# Mutating an antibody Fv against a UPF0033 domain protein

The target is a UPF0033 domain-containing protein from Candidatus Lokiarchaeota archaeon.

Target sequence: MRLEEMNEIPNYVDLTCTNLMLKLKINLKKLGEGKVLEFYSNREQFDNIKKPFSKNGYQIEANQVDDNKYHIRIGKK

Starting heavy chain (HC) and light chain (LC), each numbered sequentially: VH: EVQLVESGGGLVQPGGSLRLSCAASGFTIYRSDMHWVRQAPGKGLEWVARIIPNLGVTRYADSVKGRFTISADTSKNTAYLQMNSLRAEDTAVYYCSRKGLSFSPGSYVWGQGTLVTVSS VL: DIQMTQSPSSLSASVGDRVTITCRASQDDNLPVAWYQQKPGKAPKLLIYSDDNLQSGVPSRFSGSRSGTDFTLTISSLQPEDFATYYCQQTFKVPLTFGQGTKVEIK

This is the structural model for those sequences.
């Protein structure tokens, strides 16, 4: 196991929509069953990922944690 | 087995205090989105408070803000609701629940509820 | 705050009927909504999450849909065990408001 239990959730608020989508596609392919990918996004990013990933077998949950900052959780259905 | 068990409800006078507990088993509350939801007799559901322990996030409904405090003890895998300055309109069954991705065991699980009665 | 206006407040239907319950959010057209079933003396049980996703273990006769700020729970063929009160909830923005509930009675 090479990854330490990092407690810090990645902050993607400043990524472009294209770079976010690519990063999520890569990380979700690596994601084991029952596991969750977590990160912070802004509202526009959440709005852009909700529909495409929901239609492709993922479940998404979002919780506002600060002004224009959302805690996103994504897992495979 | 994933389970939430509330305790600490009872009869209390207006202005009194009570602490509710929500003991979790089958999952760890540290990364969980934990909530208290209440239901007054014959009424609908009302969201009360939220804690996400690993993020240090707490939020409250306006009706309880300043009077109720949600907290978590991750070593005991238990969430708490400290209720101060209780009023008659706080009379309800109090549920704890976990909000999360629903494909995982324990996501959106609810406890059985604990009754709080605020009466002279 | 986002208001969730649920209708009808109650309905009566026969076994086998198609039942539709609606919920309208006062604002925000991308608001995730959940649906719960609650039987007397019991905690709510999740049926549908994120508008239209069926919770594991929930019968396939339950479905959810969204059109803008309008959300619908459908029971395609009502069963005797579906006698309950149903609630919608927006699950995104604090306060996480519920609809006022719909009581479904079976004749």
């Amino acid at each position: 196991m090479r990854l330490e239990e990092m407690n810090e959730i990645p902050n993607y608020v400043d990524l472009t929509c294209t770079n976010l989508m690519l990063k999520l596609k890569i990380n979700l392919k690596k994601l084991g069953e029952g596991k969750v990918l977590e990160f912070y996004s802004n509202r526009e990013q959440f709005d852009n990922i909700k529909k495409p990933f929901s239609k492709n077998g993922y479940q998404i949950e979002a919780n506002q944690v600060d002004d224009n900052k959302y805690h996103i959780r994504i897992g495979k259905k | 087995e994933v389970q939430l068990v509330e305790s600490g409800g009872g009869l209390v006078q207006p202005g009194g205090s009570l602490r509710l507990s929500c003991a979790a088993s089958g999952f760890t509350i540290y990364r969980s989105d934990m909530h208290w939801v209440r239901q007054a007799p014959g009424k609908g559901l009302e969201w009360v408070a939220r804690i996400i322990p690993n993020l240090g996030v707490t939020r409250y409904a306006d009706s309880v803000k300043g009077r109720f405090t949600i907290s978590a003890d991750t070593s005991k895998n238990t969430a708490y609701l400290q209720m101060n300055s209780l009023r008659a309109e706080d009379t309800a069954v109090y549920y704890c629940s976990r909000k999360g991705l629903s494909f995982s065991p324990g996501s959106y699980v609810w406890g059985q509820g604990t009754l709080v009665t605020v009466s002279s | 705050d986002i208001q969730m206006t649920q209708s009808p407040s109650s309905l009566s239907a026969s076994v086998g009927d198609r039942v539709t319950i609606t919920c309208r959010a006062s604002q925000d057209d991308n608001l995730p909504v959940a649906w719960y079933q609650q039987k007397p003396g019991k905690a709510p049980k999740l049926l549908i999450y994120s508008d239209d996703n069926l919770q594991s273990g929930v019968p396939s006769r339950f479905s959810g849909s969204r059109s803008g700020t309008d959300f619908t729970l459908t029971i395609s063929s009502l069963q005797p065990e579906d006698f309950a009160t149903y609630y919608c909830q927006q699950t995104f923005k604090v306060p996480l408001t519920f609809g006022q509930g719909t009581k479904v009675e079976i004749k």

None of these binders has been made or tested; all structures and binding effects are computed predictions.

## Round 1: HC Arg50Ile + LC Asn53Tyr

HC Arg50 in CDR-H2 packs against and hydrogen-bonds to the target's Asn63, while LC Asn53 in CDR-L2 hydrogen-bonds to its Lys77. (Residues without an HC or LC label belong to the target.) The model's output for the pair is essentially unaltered binding.

HC Ile50 finds no steady partner, and LC Tyr53 rests on Gln59. New contacts, including a salt bridge from HC Asp33 to Arg73, may offset the losses. The starting design remains the running best.

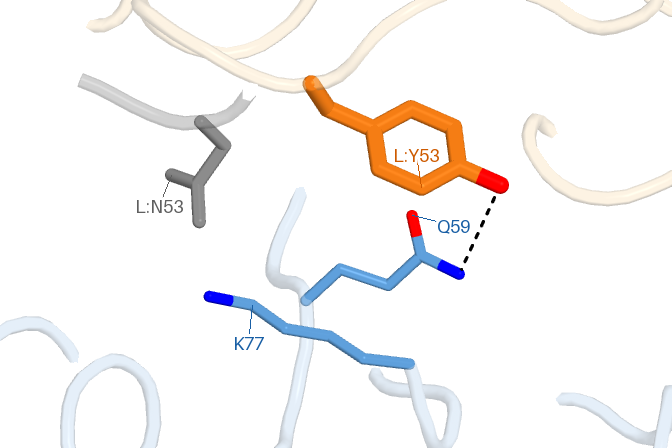
LC Asn53Tyr near Gln59 and Lys77, with the old side chain gray, the new one orange and target residues blue. Only one of the repeated predictions is pictured each time, with dashes for its possible hydrogen bonds; the discussion ignores those that don't recur across predictions.

## Round 2: HC Arg31Pro

HC Arg31 in CDR-H1 hydrogen-bonds to Arg73 through its backbone. Put simply, proline is predicted to make the binder stick about as well as before.

The bond survives, probably because it does not need the arginine side chain. The mutation is not kept.

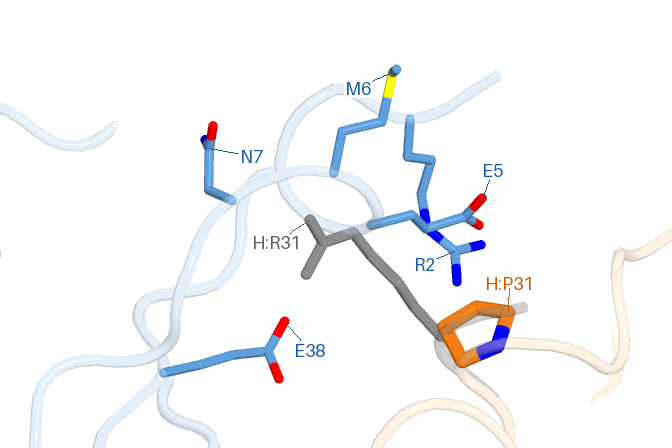
HC Arg31Pro with Glu5, Met6, Asn7 and Glu38.

## Round 3: LC Leu96Phe

LC Leu96 in CDR-L3 has no steady contact with the target. Compared with the running best, phenylalanine produces tighter predicted binding.

The ring only grazes Asn63, and HC Lys99 loses its bonds to Glu61 and Asn63, so the contacts do not explain the gain. The mutation is carried forward.

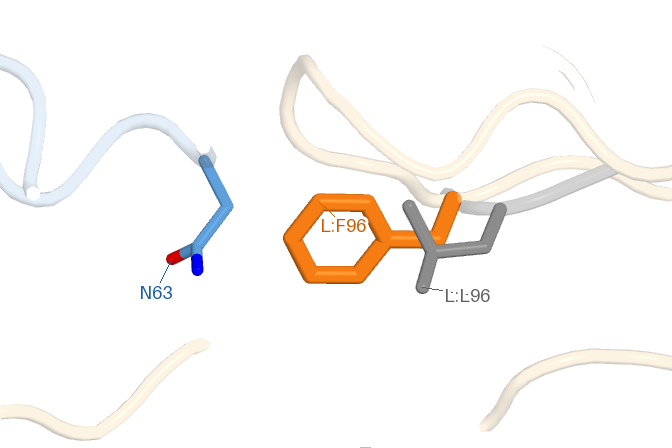
LC Leu96Phe beside Asn63.

## Round 4: HC Leu101Gly

HC Leu101 in CDR-H3 packs against Arg73. The model reports about the same binding with glycine.

With no side chain, the residue hardly reaches Arg73, which suggests that this packing contributes little. Leucine stays.

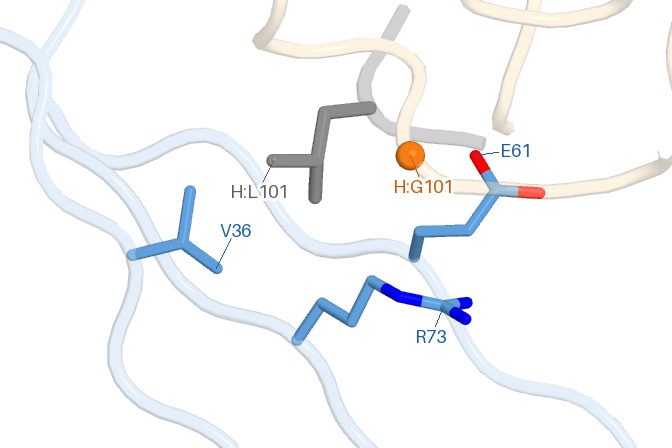
HC Leu101Gly near Val36, Glu61 and Arg73.

## Round 5: HC Leu101Ile

The same leucine, resting on Arg73, now becomes its isomer isoleucine. The binder is expected to hold on much as before.

HC Ile101 touches both Val36 and Arg73, again suggesting a position where side-chain shape matters little. The running best stands.

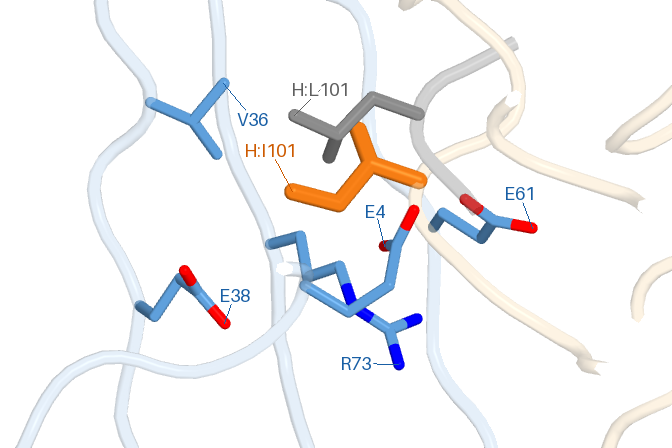
HC Leu101Ile with Val36, Glu38, Glu61 and Arg73.

## Round 6: HC Phe103Trp

HC Phe103 in CDR-H3 lies on Val36, Gln59, Ile74 and Gly75. Against the running best, tryptophan gives tighter modelled binding.

The larger ring leaves Val36 but extends over Ile60, Glu61 and Arg73. Broader coverage of these strands plausibly outweighs a lost hydrogen bond from HC Tyr108 to Glu61. The mutation is kept.

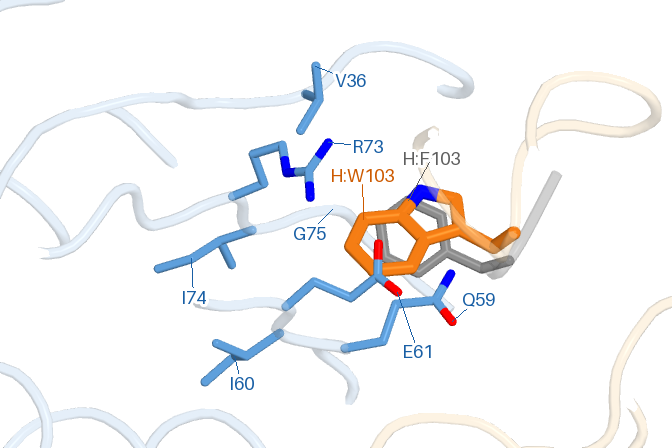
HC Phe103Trp with Val36, Gln59 to Glu61 and Arg73 to Gly75.

## Round 7: HC Asp33Asn + HC Trp103Lys

HC Asp33 in CDR-H1 just brushes Asn63, while HC Trp103 covers Gln59 to Glu61 and Arg73 to Gly75. The prediction for the pair is impaired binding.

HC Asn33 hydrogen-bonds to Asn63, while HC Lys103 lies along Gln59, Lys76 and Lys77 and bonds to the Lys76 backbone. Replacing a broad ring with a positive charge beside target lysines may be costly, though the mutations' effects cannot be separated. Neither is kept.

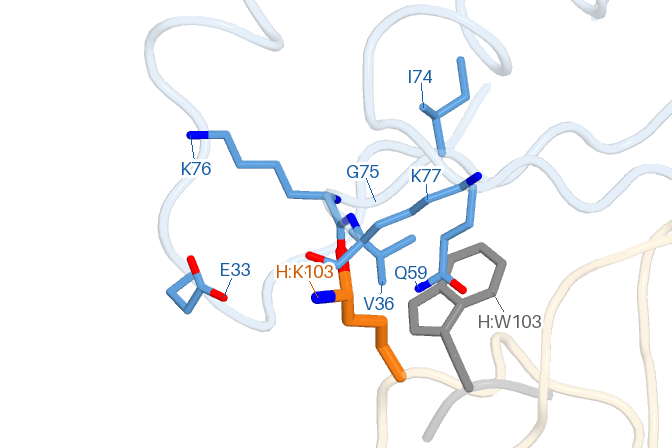
HC Trp103Lys near Gln59, Gly75, Lys76 and Lys77.

## Round 8: LC Asp28Gln

LC Asp28 in CDR-L1 forms a salt bridge with Arg43 on a target helix. In short, glutamine is predicted to make the binder stick far less tightly.

The neutral side chain has no steady contact. LC Pro32 also leaves Phe46, and LC Asp51 loses its salt bridge to Lys50, so the aspartate probably helps seat the LC against this helix. It stays.

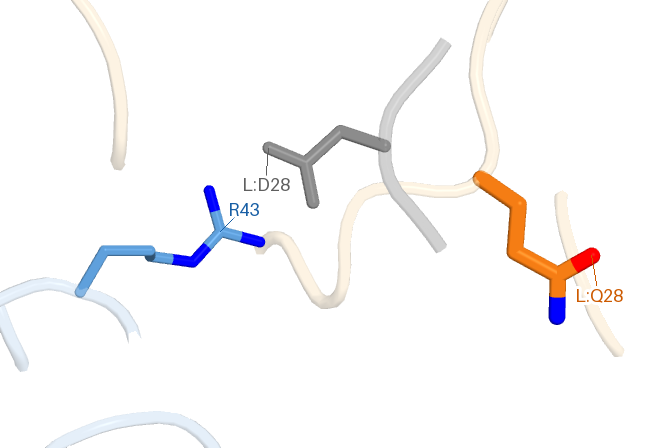
LC Asp28Gln beside Arg43.

## Round 9: HC Leu101Ile

With HC Trp103 now nearby, HC Leu101 packs on Val36 and Arg73. Isoleucine, compared with this running best, produces equivalent predicted binding.

It touches the same residues, as might be expected of so similar a side chain, and is not adopted.

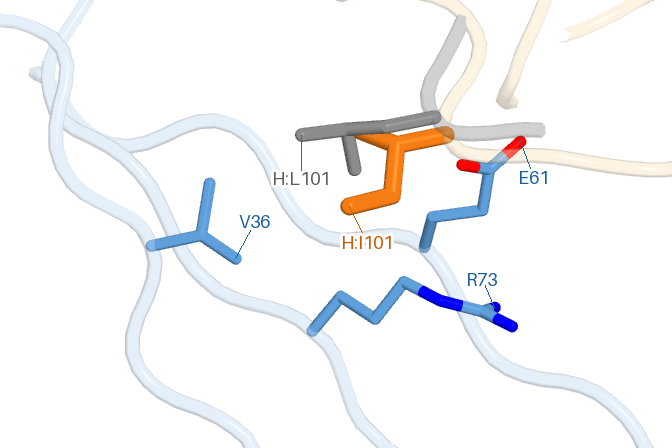
HC Leu101Ile with Val36, Glu61 and Arg73.

## Round 10: LC Ser50Arg

LC Ser50 in CDR-L2 hydrogen-bonds to the backbone of Ile60. The model's output for arginine is severely impaired binding.

The binder no longer settles into a reliable pose, so there are no new contacts to interpret. Arginine may be too bulky this close to the target's backbone. Serine stays.

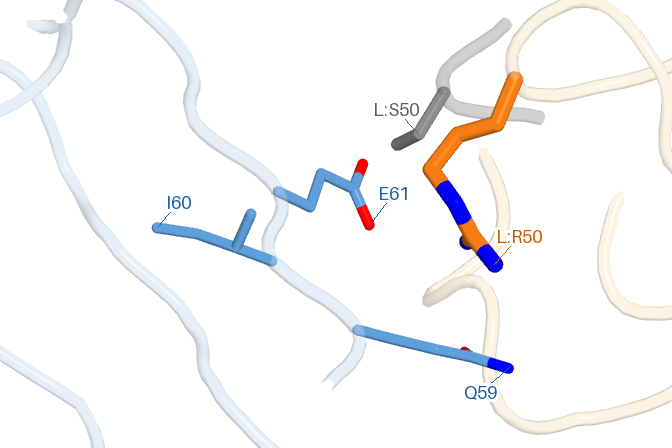
LC Ser50Arg near Gln59, Ile60 and Glu61.

## Round 11: LC Leu31Phe

LC Leu31 in CDR-L1 makes only glancing contact with Lys50. Put simply, phenylalanine is expected to loosen the binder's grip greatly.

The ring finds no steady partner, and the salt bridge to Arg43 passes from LC Asp28 to LC Asp29. That switch suggests a rearranged loop, with the leucine's role being mainly structural. The mutation is dropped.

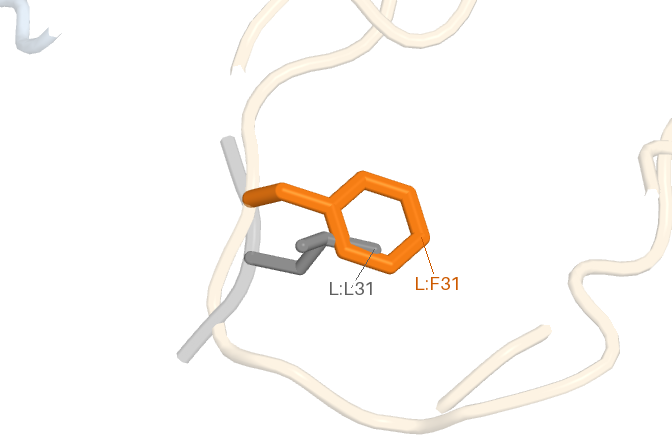
LC Leu31Phe, with no target residue near enough to be drawn.

## Round 12: HC Arg31Gln + LC Asp51Ser

In the running best, HC Arg31 packs on Glu4 and Glu5 and hydrogen-bonds to the backbones of Glu4 and Asn7. LC Asp51 in CDR-L2 makes a salt bridge with Lys50. Together, the mutations produce far looser predicted binding.

HC Gln31 scarcely reaches Asn7, and LC Ser51 has no steady contact. LC Asn30 and LC Pro32 also lose their hold on the helix. The lost salt bridge is a plausible cause, since proline was tolerated at HC 31 in an earlier background, but neither mutation is isolated. Both are discarded.

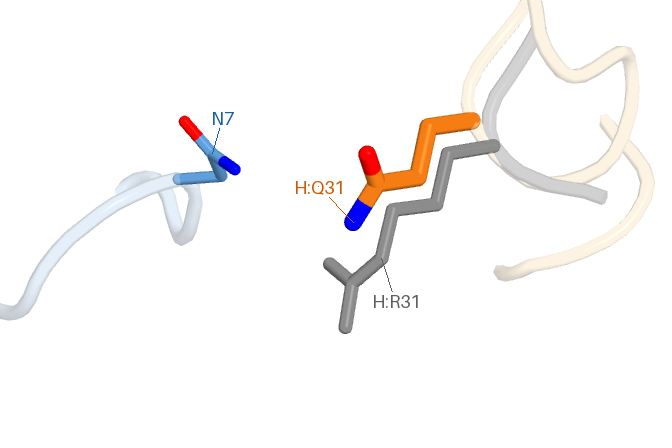
HC Arg31Gln near Asn7, with the old binder overlaid on the new pose.

## Round 13: LC Phe92Leu

LC Phe92 in CDR-L3 nestles among Arg43, Phe46, Ala62 and Tyr70, and its backbone hydrogen-bonds to that of Gln64. The model reports improved binding with leucine.

All these contacts persist, so they offer no clear explanation. A smaller, more flexible hydrophobic side chain may fit more comfortably between helix and strands. This becomes the running best.

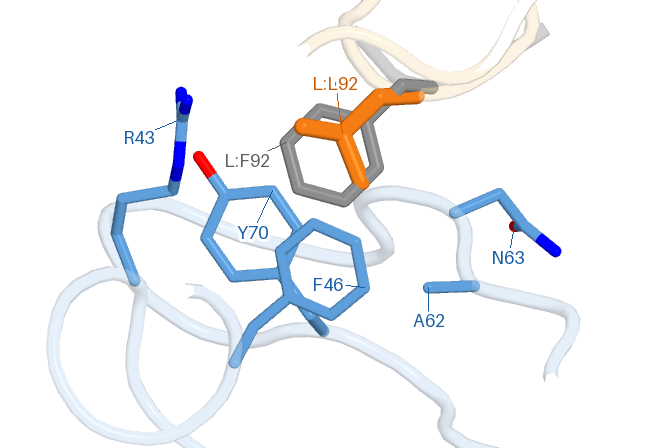
LC Phe92Leu among Arg43, Phe46, Ala62, Asn63 and Tyr70.

## Round 14: HC Leu101Ser + HC Trp103Phe

HC Leu101 rests on Val36 and Arg73, and HC Trp103 spans the strands around Gln59 and Ile74. With both mutations, the binder is predicted to stick less tightly.

HC Ser101 hydrogen-bonds to Glu61 and still touches Arg73. HC Phe103 reaches Val36 but not Ile60, and LC Ser50 loses its bond to the Ile60 backbone. Shrinking both side chains together may leave the patch less well covered. Neither is kept.

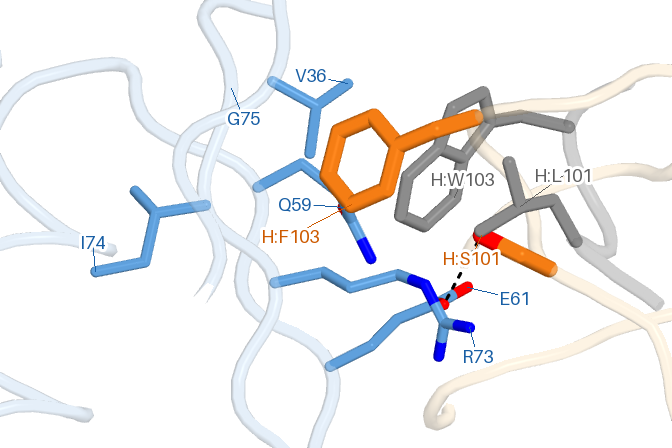
HC Trp103Phe + HC Leu101Ser near Val36, Gln59, Glu61 and Arg73, with the old binder overlaid on the new pose.

## Round 15: HC Val57Ala

HC Val57 in CDR-H2 lightly touches Val65. Relative to the running best, alanine gives equivalent computed binding.

The contact remains marginal, so trimming the side chain probably sacrifices little. Valine stays.

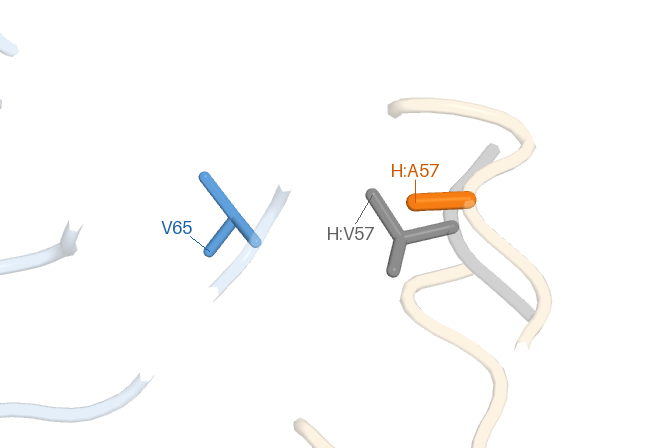
HC Val57Ala beside Val65.

## Round 16: HC Asp33His + HC Trp103Phe

HC Asp33 is at the edge of contact with Asn63, and HC Trp103 still covers Gln59 to Glu61 and Arg73 to Gly75. The model's output for the pair is improved binding.

HC His33 packs against Asn63 and His71 and hydrogen-bonds to the latter. HC Phe103 covers much the same patch as tryptophan, adding Val36 and leaving Gly75, while HC Arg31 gains a salt bridge to Glu38. Because phenylalanine trailed tryptophan in round 6, histidine is the likelier source of the gain, though it is never tried alone. Both are carried forward.

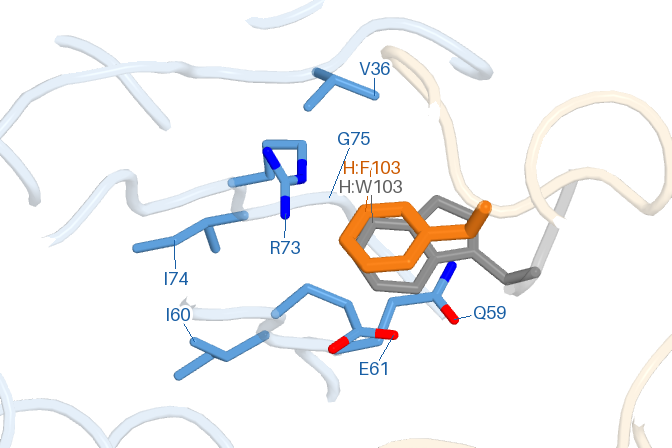
HC Trp103Phe with Val36, Gln59 to Glu61 and Arg73 to Gly75.

## Round 17: HC Phe103Asp + LC Ser50Lys

HC Phe103 lies across Val36, Gln59 to Glu61, Arg73 and Ile74, while LC Ser50 hydrogen-bonds to Glu61 and the Ile60 backbone. Put simply, the mutations are expected to make the binder stick less tightly.

The pose shifts, and HC Asp103 contacts only Gln59. LC Lys50 keeps the backbone bond and forms a salt bridge with Glu61. Lost aromatic packing, a long side chain at LC 50, or both could be responsible. Neither is adopted.

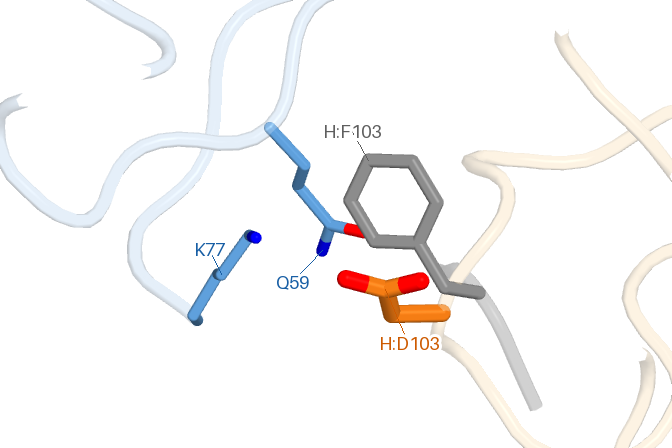
HC Phe103Asp near Gln59 and Lys77, with the old binder overlaid on the new pose.

## Round 18: LC Asn30Met + LC Asn53Asp

LC Asn30 in CDR-L1 hydrogen-bonds to Asp47, and LC Asn53 now only skims Gln59 and Lys77. Compared with the running best, the pair produces much looser predicted binding.

LC Met30 packs against Asp47 without the hydrogen bond, while LC Asp53 gains a salt bridge to Lys77. A nonpolar side chain against a carboxylate is a plausible liability, though either mutation could contribute. Both are dropped.

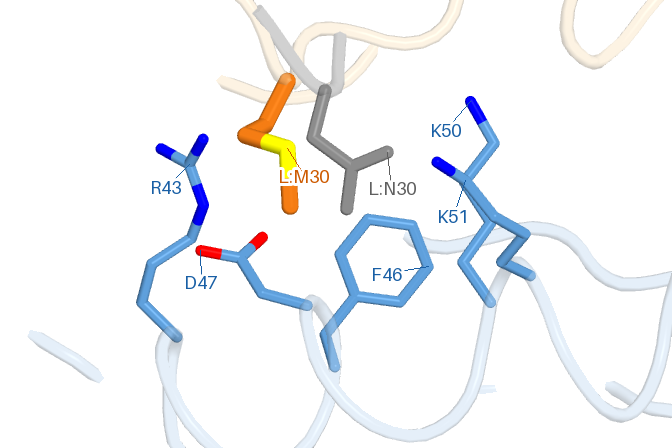
LC Asn30Met with Arg43, Phe46, Asp47, Lys50 and Lys51.

## The final design

The best design overall comes from round 16 and carries HC Asp33His + LC Phe92Leu + LC Leu96Phe, with HC 103 back at its original phenylalanine. It is predicted to bind far better than the start, with a confidently modelled interface.

Final sequences: VH: EVQLVESGGGLVQPGGSLRLSCAASGFTIYRSHMHWVRQAPGKGLEWVARIIPNLGVTRYADSVKGRFTISADTSKNTAYLQMNSLRAEDTAVYYCSRKGLSFSPGSYVWGQGTLVTVSS VL: DIQMTQSPSSLSASVGDRVTITCRASQDDNLPVAWYQQKPGKAPKLLIYSDDNLQSGVPSRFSGSRSGTDFTLTISSLQPEDFATYYCQQTLKVPFTFGQGTKVEIK

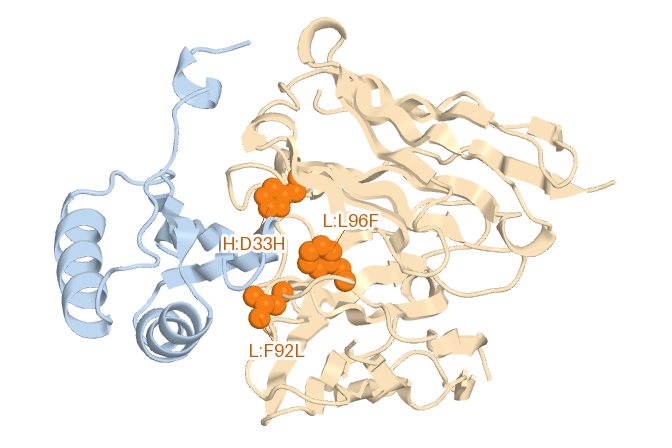
The final complex, with the target pale blue, the binder pale orange and side chains that differ from the start as orange spheres.

## What this target wants from a binder

Along the target's helix, the predictions favor matched charges and polar partners: LC Asp28 for Arg43, LC Asp51 for Lys50 and LC Asn30 for Asp47. Every design that alters one of these fares far worse, although only LC Asp28 is changed alone. Nearby, they favor leucine over phenylalanine both at LC 31 and at LC 92, which sits against Phe46, Ala62 and Tyr70.

On the strands, the predictions favor an aromatic ring at HC 103 over the patch around Gln59 and Ile74, and a small hydrogen-bonding serine at LC 50 beside the Ile60 backbone. Around Asn63 they favor phenylalanine at LC 96 and, probably, histidine at HC 33, which also reaches His71. HC 57 and HC 101 tolerate the single mutations tried, without benefit.

The predictions argue against neutralizing the LC aspartates that face the helix, placing charges at HC 103, or putting long basic side chains at LC 50. A new salt bridge is no assurance of progress, since several appear in designs predicted to bind less well.